Editing an antibody against a bacterial DUF1697 protein

The target was a bacterial DUF1697 domain-containing protein: MESQIALLRGINVGGKNNLSMNELVGYFHEKGCHNVQTYIQSGNVVFEHDKTWGASEAAEIAQAIAASKGFSPHILILSAYDWLRVIDDNPFPTDDGKALHCFFLDSTPEQPNLARLDKLKTAAESYRLAGQVFYLFAPDGIGRSKLAAAVESALGIPVTARNFNTVQKLATMLHEA

The starting antibody Fv, numbered sequentially along each chain (H: heavy, L: light, target residues unprefixed), was: VH: QVQLQQSGADLVRPGASVKLSCTASGFPLLIFKLHWVKQRPEQGLEWIGRILPLLRYIKYAPKFQDKATLTADTSSNTAYLQLSSLTSEDTAVYYCGRSLNNGSWGQGTTLTVSS VL: DIVMTQSQKLMSTSVGDRVSITCKASQIIYDSLAWYQQKPGQSPKPLIYLADHRYTGVPDRFTGSGSGTDFTLTINNVQSDDLADYFCLQLLSSPKTFGAGTKLELK

Predicted starting complex, target first:
Amino acid sequence: MESQIALLRGINVGGKNNLSMNELVGYFHEKGCHNVQTYIQSGNVVFEHDKTWGASEAAEIAQAIAASKGFSPHILILSAYDWLRVIDDNPFPTDDGKALHCFFLDSTPEQPNLARLDKLKTAAESYRLAGQVFYLFAPDGIGRSKLAAAVESALGIPVTARNFNTVQKLATMLHEA
Amino acid sequence: QVQLQQSGADLVRPGASVKLSCTASGFPLLIFKLHWVKQRPEQGLEWIGRILPLLRYIKYAPKFQDKATLTADTSSNTAYLQLSSLTSEDTAVYYCGRSLNNGSWGQGTTLTVSS
Amino acid sequence: DIVMTQSQKLMSTSVGDRVSITCKASQIIYDSLAWYQQKPGQSPKPLIYLADHRYTGVPDRFTGSGSGTDFTLTINNVQSDDLADYFCLQLLSSPKTFGAGTKLELK
Repeated sequence: MESQIALLRGINVGGKNNLSMNELVGYFHEKGCHNVQTYIQSGNVVFEHDKTWGASEAAEIAQAIAASKGFSPHILILSAYDWLRVIDDNPFPTDDGKALHCFFLDSTPEQPNLARLDKLKTAAESYRLAGQVFYLFAPDGIGRSKLAAAVESALGIPVTARNFNTVQKLATMLHEA
Repeated sequence: QVQLQQSGADLVRPGASVKLSCTASGFPLLIFKLHWVKQRPEQGLEWIGRILPLLRYIKYAPKFQDKATLTADTSSNTAYLQLSSLTSEDTAVYYCGRSLNNGSWGQGTTLTVSS
Repeated sequence: DIVMTQSQKLMSTSVGDRVSITCKASQIIYDSLAWYQQKPGQSPKPLIYLADHRYTGVPDRFTGSGSGTDFTLTINNVQSDDLADYFCLQLLSSPKTFGAGTKLELK
């Protein structure tokens, strides 16, 4: 049994792609997952399975959702070990977990446009690309941040963003499972 | 309010071991990295290591790998620094700190190793 | 190990002066640099994080600047209460390493 995390993107946004957390748990159970727990409506799932899941297992969940709900969310799977590395490799303050956002990358960017990101960041903002995680320190929030809005296009790959409070909460859920 | 309360001063003999404590209030120790730092009067500050109690993920500075042992008891929200085979070089003030970026440190524990 | 060099061990100044304390990293650490103040008999107190962000309650006469390898702590309008040791600390990689410190004293 390996504890793992799934991050969904593009559910329950603006009245579109509605997916209840009970429905989401059901899809994971039908694929043989155990101790499935969710956290908040953006679709954060902690689960156990005999096998380490990856892109093919994520695609199977997305296909099942598409077949029954009519939309296919993006799903990224991380192991418990990978999640610990995200926390340990964080170079930024965590006193206010809403000031820190992790952008989880589907792959390693080949030609990231960091010069563009440097032009867009404010004096208060800072960022670090570390492996497949882009850390953004934004003490004034990301809602009006030009830097945050440009991360995906500048890196040229899909990203899934979570604030650090969510990252830490999922870590405690892994520990409690 | 975030606080780190350290154990009181200690006087120990060479060759002994000691266990220093750091109790956190205002935050759960489980999910934060806790750092330990040594300060000698004329030698400055040295990072000993840190612990992330969540999965007992510990890292030591190489020079302390055989000297120090970091542990935590999350039920009492307390971290520990154990120092073994004490010598006069271990005479120092020892601090714990949450985020060394912008967090407060504990008040320090003075350890004196003397025969 | 990343070596942090504070070339000035001791600086003498007068109240009202402007003082600049330097810190140089042996390799690029981006903005992963903190400044601490320590008075005799006290624990280090945070001043600056991420090279140029003030810790809560730190007066705005304390300014951090720099990135990469070269960093500066500037104290404008020095007060007698500012007499202390000042340390830089890199937080990019383990082991975390400190500068040797700069002592600020009155003439």

However plausible they look, all structures and binding effects here were computed rather than measured.

The first trial tried L:Leu50Pro, and predicted binding to the target dropped. The leucine, in CDR-L2, had rested against the target's Phe92, Pro93 and Phe137, and the variant could not be placed reliably. Proline probably lacked the reach to cover this hydrophobic patch.

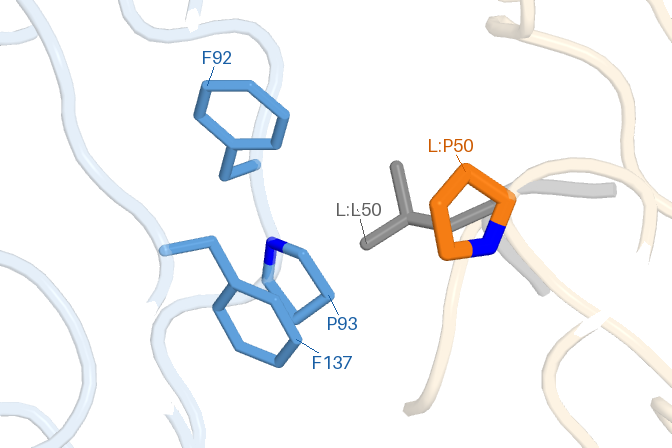
L:Leu50Pro overlaid on the earlier pose near Phe92, Pro93 and Phe137, with the old side chain gray, the new one orange and target residues blue. These views use one predicted model apiece and draw its polar contacts as dashes; the text follows the consensus of the predictions, so the two can differ.

H:Phe32Gln, H:Tyr57Phe and H:Asn102Ser, applied together, yielded a tighter binder in the model and became the baseline. Without its hydroxyl, H:Phe57 in CDR-H2 traded a hydrogen bond to Arg85 for packing against it, and still lay on Asp88. H:Gln32 only grazed Thr94 and Gln168, as the phenylalanine had. H:Ser102 gave up the asparagine's Pro93 contact and Asp95 hydrogen bond, while H:Lys33 gained a hydrogen bond to the Asn90 backbone. No single edit could take the credit.

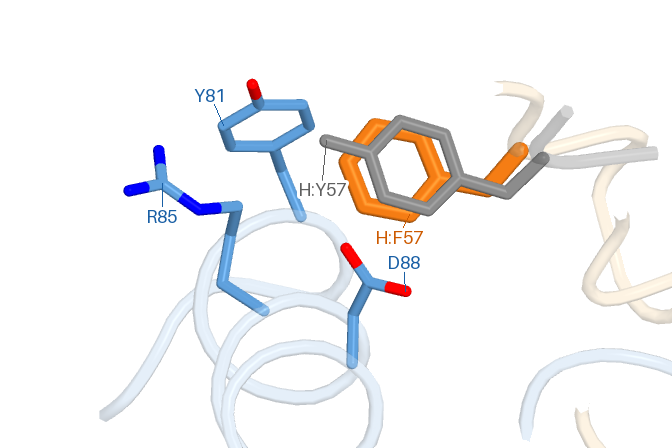
H:Tyr57Phe beside the target's Tyr81, Arg85 and Asp88.

Relative to the baseline, H:Leu30Thr made the predicted interaction neither stronger nor weaker, and it was not kept. The shorter CDR-H1 side chain lost touch with His175, while H:Leu52 picked up Leu84. The His175 contact seemed dispensable, or at least easily offset.

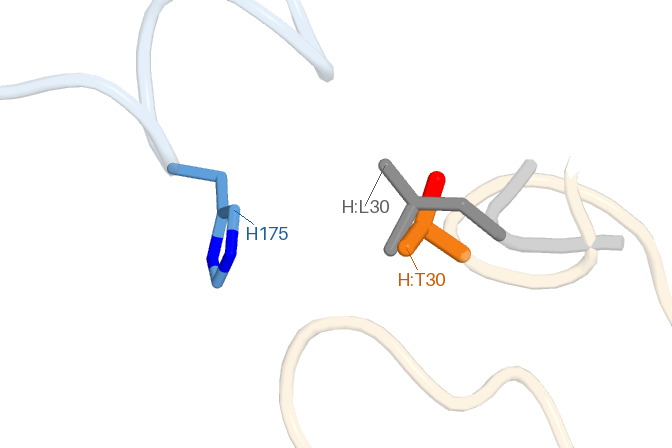
H:Leu30Thr beside the target's His175.

Where L:Leu50Ala was made, predicted affinity fell steeply. The baseline leucine had covered Phe92 and Phe137, and with alanine the model found no convincing arrangement. A lone methyl group presumably could not fill the space against those rings.

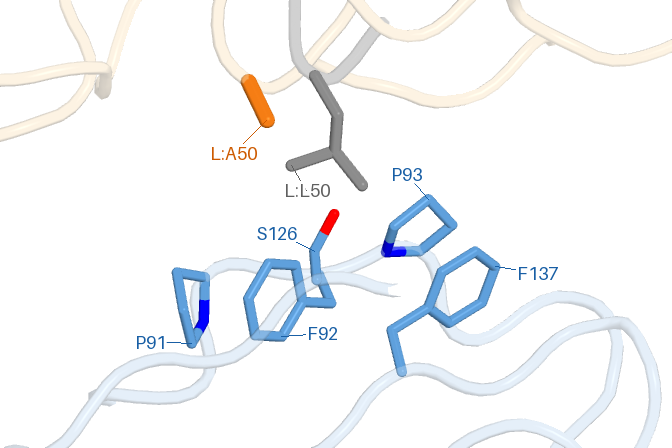
L:Leu50Ala with the target's Phe92, Pro93 and Phe137.

The H:Arg50Trp variant showed greatly reduced binding in the model. The CDR-H2 arginine had formed a salt bridge with Asp88, on a target helix, and the variant had no dependable pose. Tryptophan offered bulk but no positive charge, likely a poor trade opposite a carboxylate.

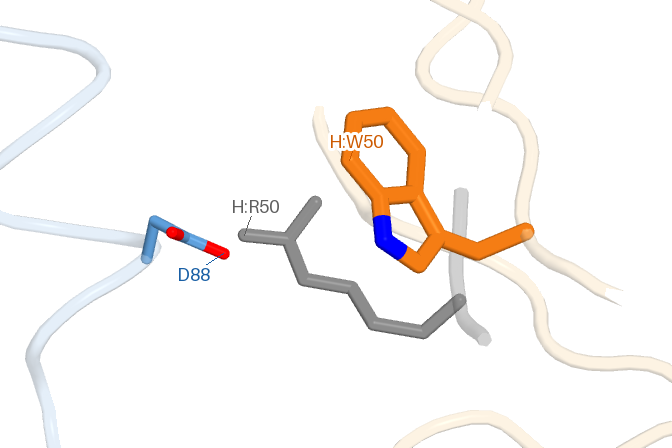
H:Arg50Trp facing the target's Asp88.

The next trial tried H:Phe57His, H:Ser102Arg and L:Leu50Gly, and computed binding dropped sharply. The originals had, respectively, packed against Arg85 and Asp88, brushed Asp95, and covered Phe92 and Phe137. The variant's placement was uncertain. Losing L:Leu50 could have been enough, given the alanine result, so the heavy-chain edits could not be judged.

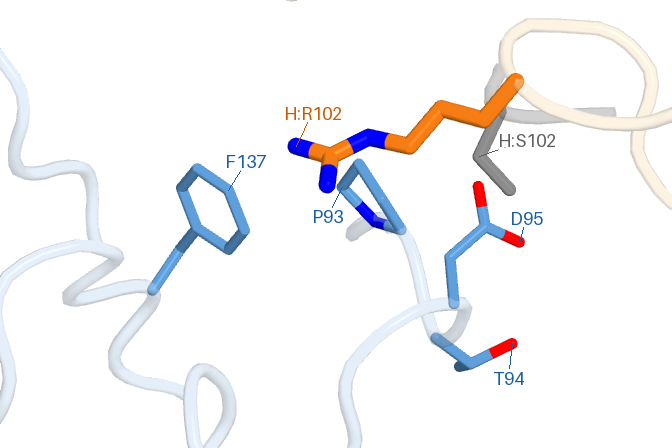
H:Ser102Arg overlaid on the earlier pose near Pro93, Thr94, Asp95 and Phe137.

H:Arg98Ile, H:Ser102Thr and L:Leu50Val together yielded a far looser predicted binder, with no trustworthy pose. Isoleucine could not replace the CDR-H3 arginine's salt bridge to Asp95, threonine enlarged a serine that had only skimmed that residue, and valine shortened the side chain facing Phe92 and Phe137. Lost charge and lost reach were both plausible causes.

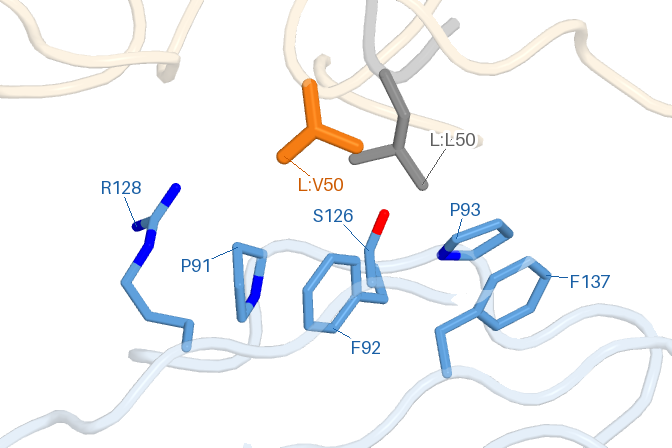
L:Leu50Val with the target's Phe92, Pro93 and Phe137.

Relative to the baseline, H:Leu29Ile with H:Asn101Phe made the predicted interaction stronger, and both were carried forward. Neither residue at H:29 held a lasting target contact. In CDR-H3, the asparagine had hydrogen-bonded to the Pro91 backbone and touched Pro93, whereas phenylalanine lay along Pro91, Phe92 and Pro93. Aromatic rings pack well against prolines, making this the likelier contributor, though it was never tested alone.

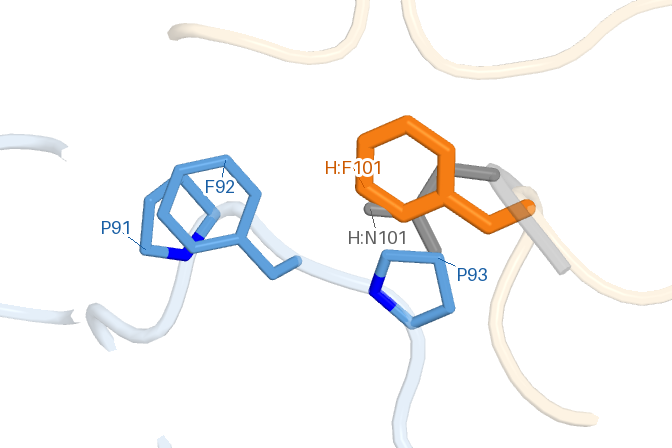
H:Asn101Phe against the target's Pro91, Phe92 and Pro93.

Where L:Tyr49Thr was made, computed affinity plunged. This framework tyrosine had leaned on Pro93 and Phe137, and the threonine variant did not settle into a credible pose. The patch appeared to need the ring's broad surface.

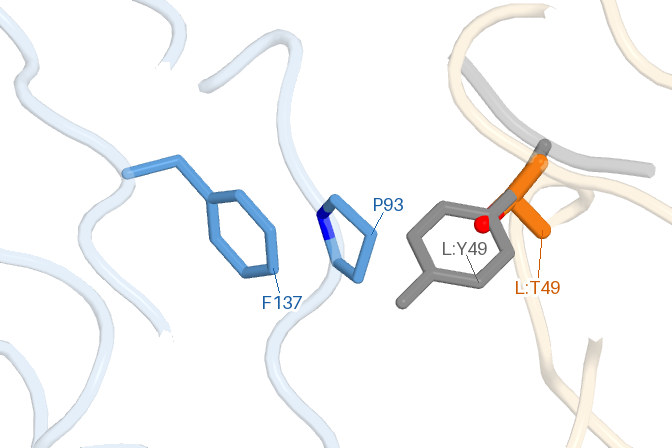
L:Tyr49Thr with the target's Pro93 and Phe137.

The H:Lys59Asp variant showed much weaker predicted binding. The CDR-H2 lysine had only just reached Asp88, so lost contact hardly explained the effect, and the variant could not be positioned with confidence. Putting a negative charge near Asp88 may have caused repulsion.

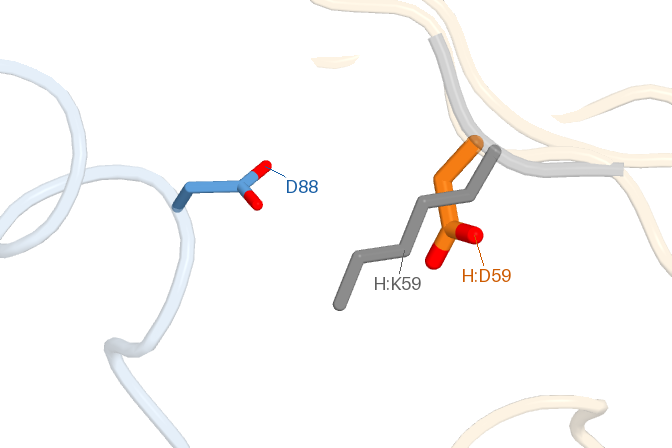
H:Lys59Asp overlaid on the earlier pose near Asp88.

The next trial tried H:Leu55Gly, and modelled binding rose, making this the baseline. The CDR-H2 leucine had packed against Leu84, which glycine scarcely reached, while the salt bridge from H:Arg98 to Asp95, which had lapsed, reappeared. The local contacts did not explain the gain, though glycine may have let the loop sit more comfortably.

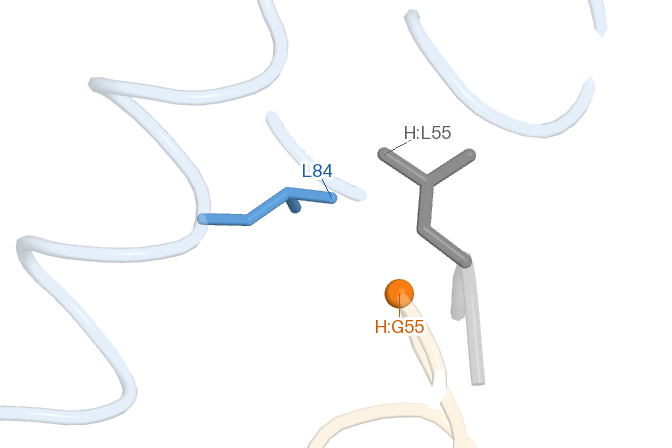
H:Leu55Gly beside the target's Leu84.

H:Leu54Ala, applied next door, yielded a tighter predicted binder and was kept. Leucine had spanned Leu84, Ala171 and His175. Alanine retained only Leu84, and H:Ile31 gained contact with Ala171. Less bulk perhaps let the heavy-chain loops fit better against the target's helices.

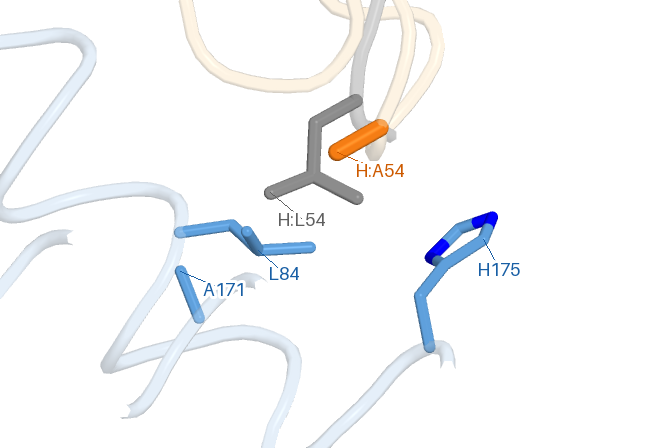
H:Leu54Ala with the target's Leu84, Ala171 and His175.

Relative to the baseline, H:Ile31Val, H:Leu52Val and L:Tyr49Ile made the computed interaction weaker. H:Val31 kept Gln168 and Ala171 and added Ile87, which H:Val52 lost while staying on Asp88. L:Ile49 held Pro93 but no longer reached Phe137, and L:Tyr55 gained a hydrogen bond to Asp95. Removing the L:Tyr49 ring was a reasonable suspect after the threonine result, but the edits were not separated.

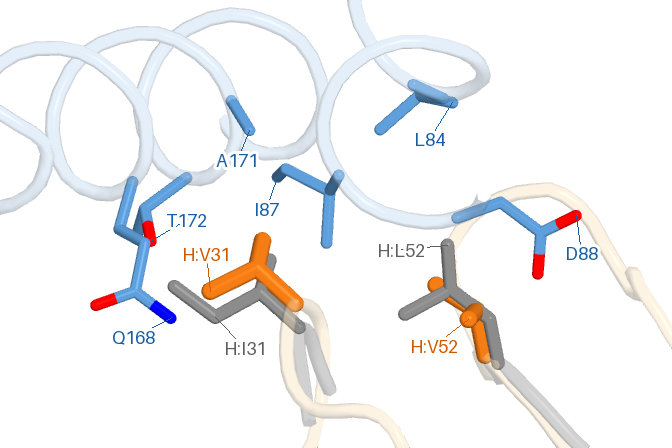
H:Ile31Val and H:Leu52Val near the target's Ile87, Asp88, Gln168 and Ala171.

Where H:Ile31Leu was made, predicted affinity was essentially preserved, and the baseline stayed. Both isomers packed against Gln168 and Ala171, suggesting that this CDR-H1 site cared little about where the side chain branched.

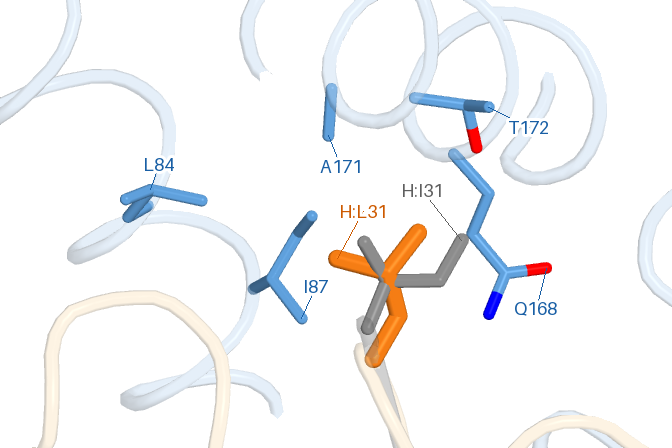
H:Ile31Leu with the target's Gln168 and Ala171.

The variant with H:Leu52Asp, H:Gly55Leu and H:Ser102Leu showed severely reduced binding in the model and lacked a reliable pose. Aspartate replaced a leucine that had lain against Ile87 and Asp88, plausibly setting like charges together. H:Leu55 restored bulk near Leu84, and H:Leu102 removed a hydrogen bond that the serine had by then formed with Asp95. Any of them could have contributed.

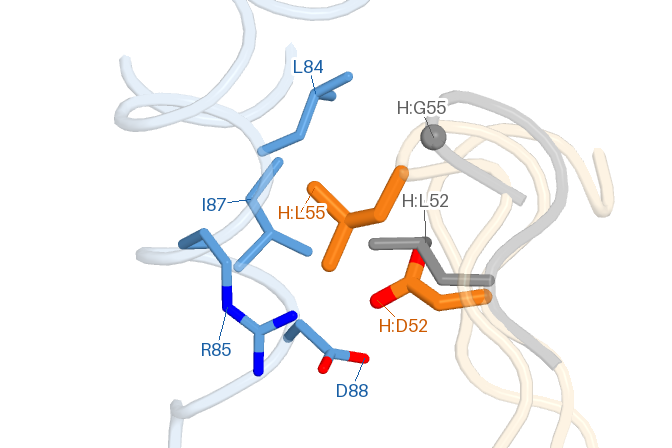
H:Gly55Leu and H:Leu52Asp overlaid on the earlier pose near Leu84, Ile87 and Asp88.

The next trial tried H:Phe57Ser with H:Ser102Val, and predicted binding dropped. The phenylalanine had spread across Tyr81, Leu84, Arg85 and Asp88, whereas serine only hydrogen-bonded to Asp88. H:Val102 exchanged the Asp95 hydrogen bond for packing on Pro93. Elsewhere, H:Ala54 lost Leu84 and H:Leu30 gained Thr172. The new contacts probably could not make up for the ring, though the valine may have shared the blame.

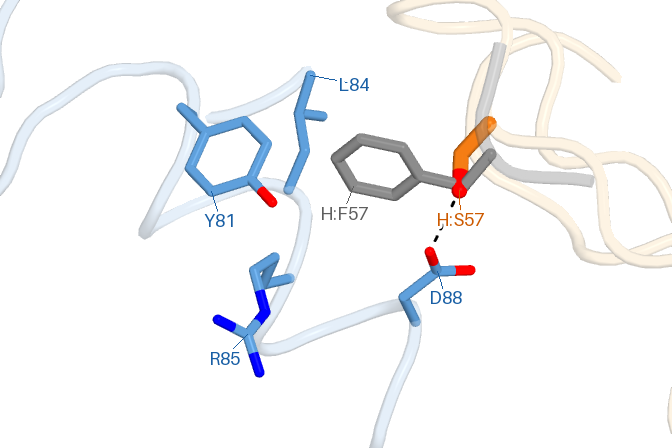
H:Phe57Ser with the target's Tyr81, Leu84, Arg85 and Asp88.

L:Ser32Phe, applied to the baseline, yielded a tighter binder in the model and was kept. The CDR-L1 serine had hydrogen-bonded to Arg128, while phenylalanine packed against that residue, Pro91 and Phe92. Extra nonpolar contact with the target loop apparently outweighed the lost hydrogen bond.

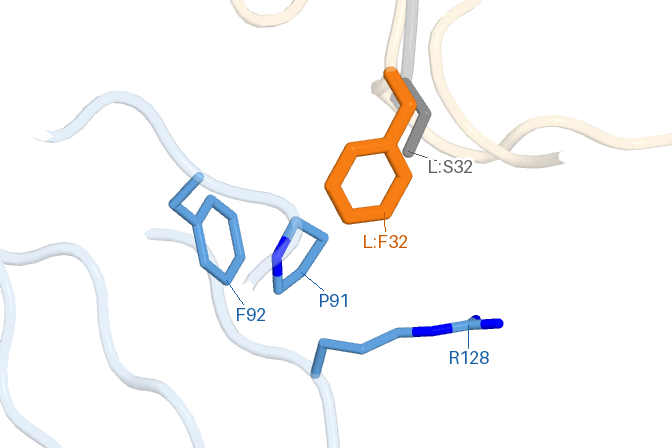
L:Ser32Phe against the target's Pro91, Phe92 and Arg128.

That variant was the best overall, with a confidently modelled interface and far better predicted binding than the start. It carried H:Leu29Ile, H:Phe32Gln, H:Leu54Ala, H:Leu55Gly, H:Tyr57Phe, H:Asn101Phe, H:Asn102Ser and L:Ser32Phe.

Its sequence was: VH: QVQLQQSGADLVRPGASVKLSCTASGFPILIQKLHWVKQRPEQGLEWIGRILPAGRFIKYAPKFQDKATLTADTSSNTAYLQLSSLTSEDTAVYYCGRSLFSGSWGQGTTLTVSS VL: DIVMTQSQKLMSTSVGDRVSITCKASQIIYDFLAWYQQKPGQSPKPLIYLADHRYTGVPDRFTGSGSGTDFTLTINNVQSDDLADYFCLQLLSSPKTFGAGTKLELK

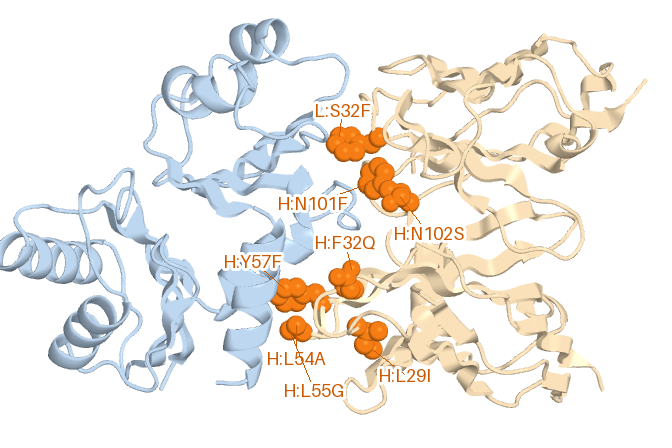
The final complex, with the target pale blue, the binder pale orange and side chains that differ from the start as orange spheres.

The predictions favored large nonpolar side chains around the target's Pro91 to Pro93 loop and neighboring Phe137: leucine at L:50 and aromatic rings at L:49, L:32 and probably H:101. They also favored positive charge near Asp88, from H:Arg50 and H:Lys59. H:Lys33 bonded to the backbone there, and H:Arg98 paired with Asp95, though neither was tested alone. Along the helix bearing Leu84, the preferred arrangement was phenylalanine at H:57 and leucine at H:52, both judged only in combinations, with small residues at H:54 and H:55. H:30 and H:31 tolerated modest swaps. The changes to avoid, by these predictions, were shrinking L:49 or L:50, removing the charge at H:50, and placing an acidic side chain near Asp88.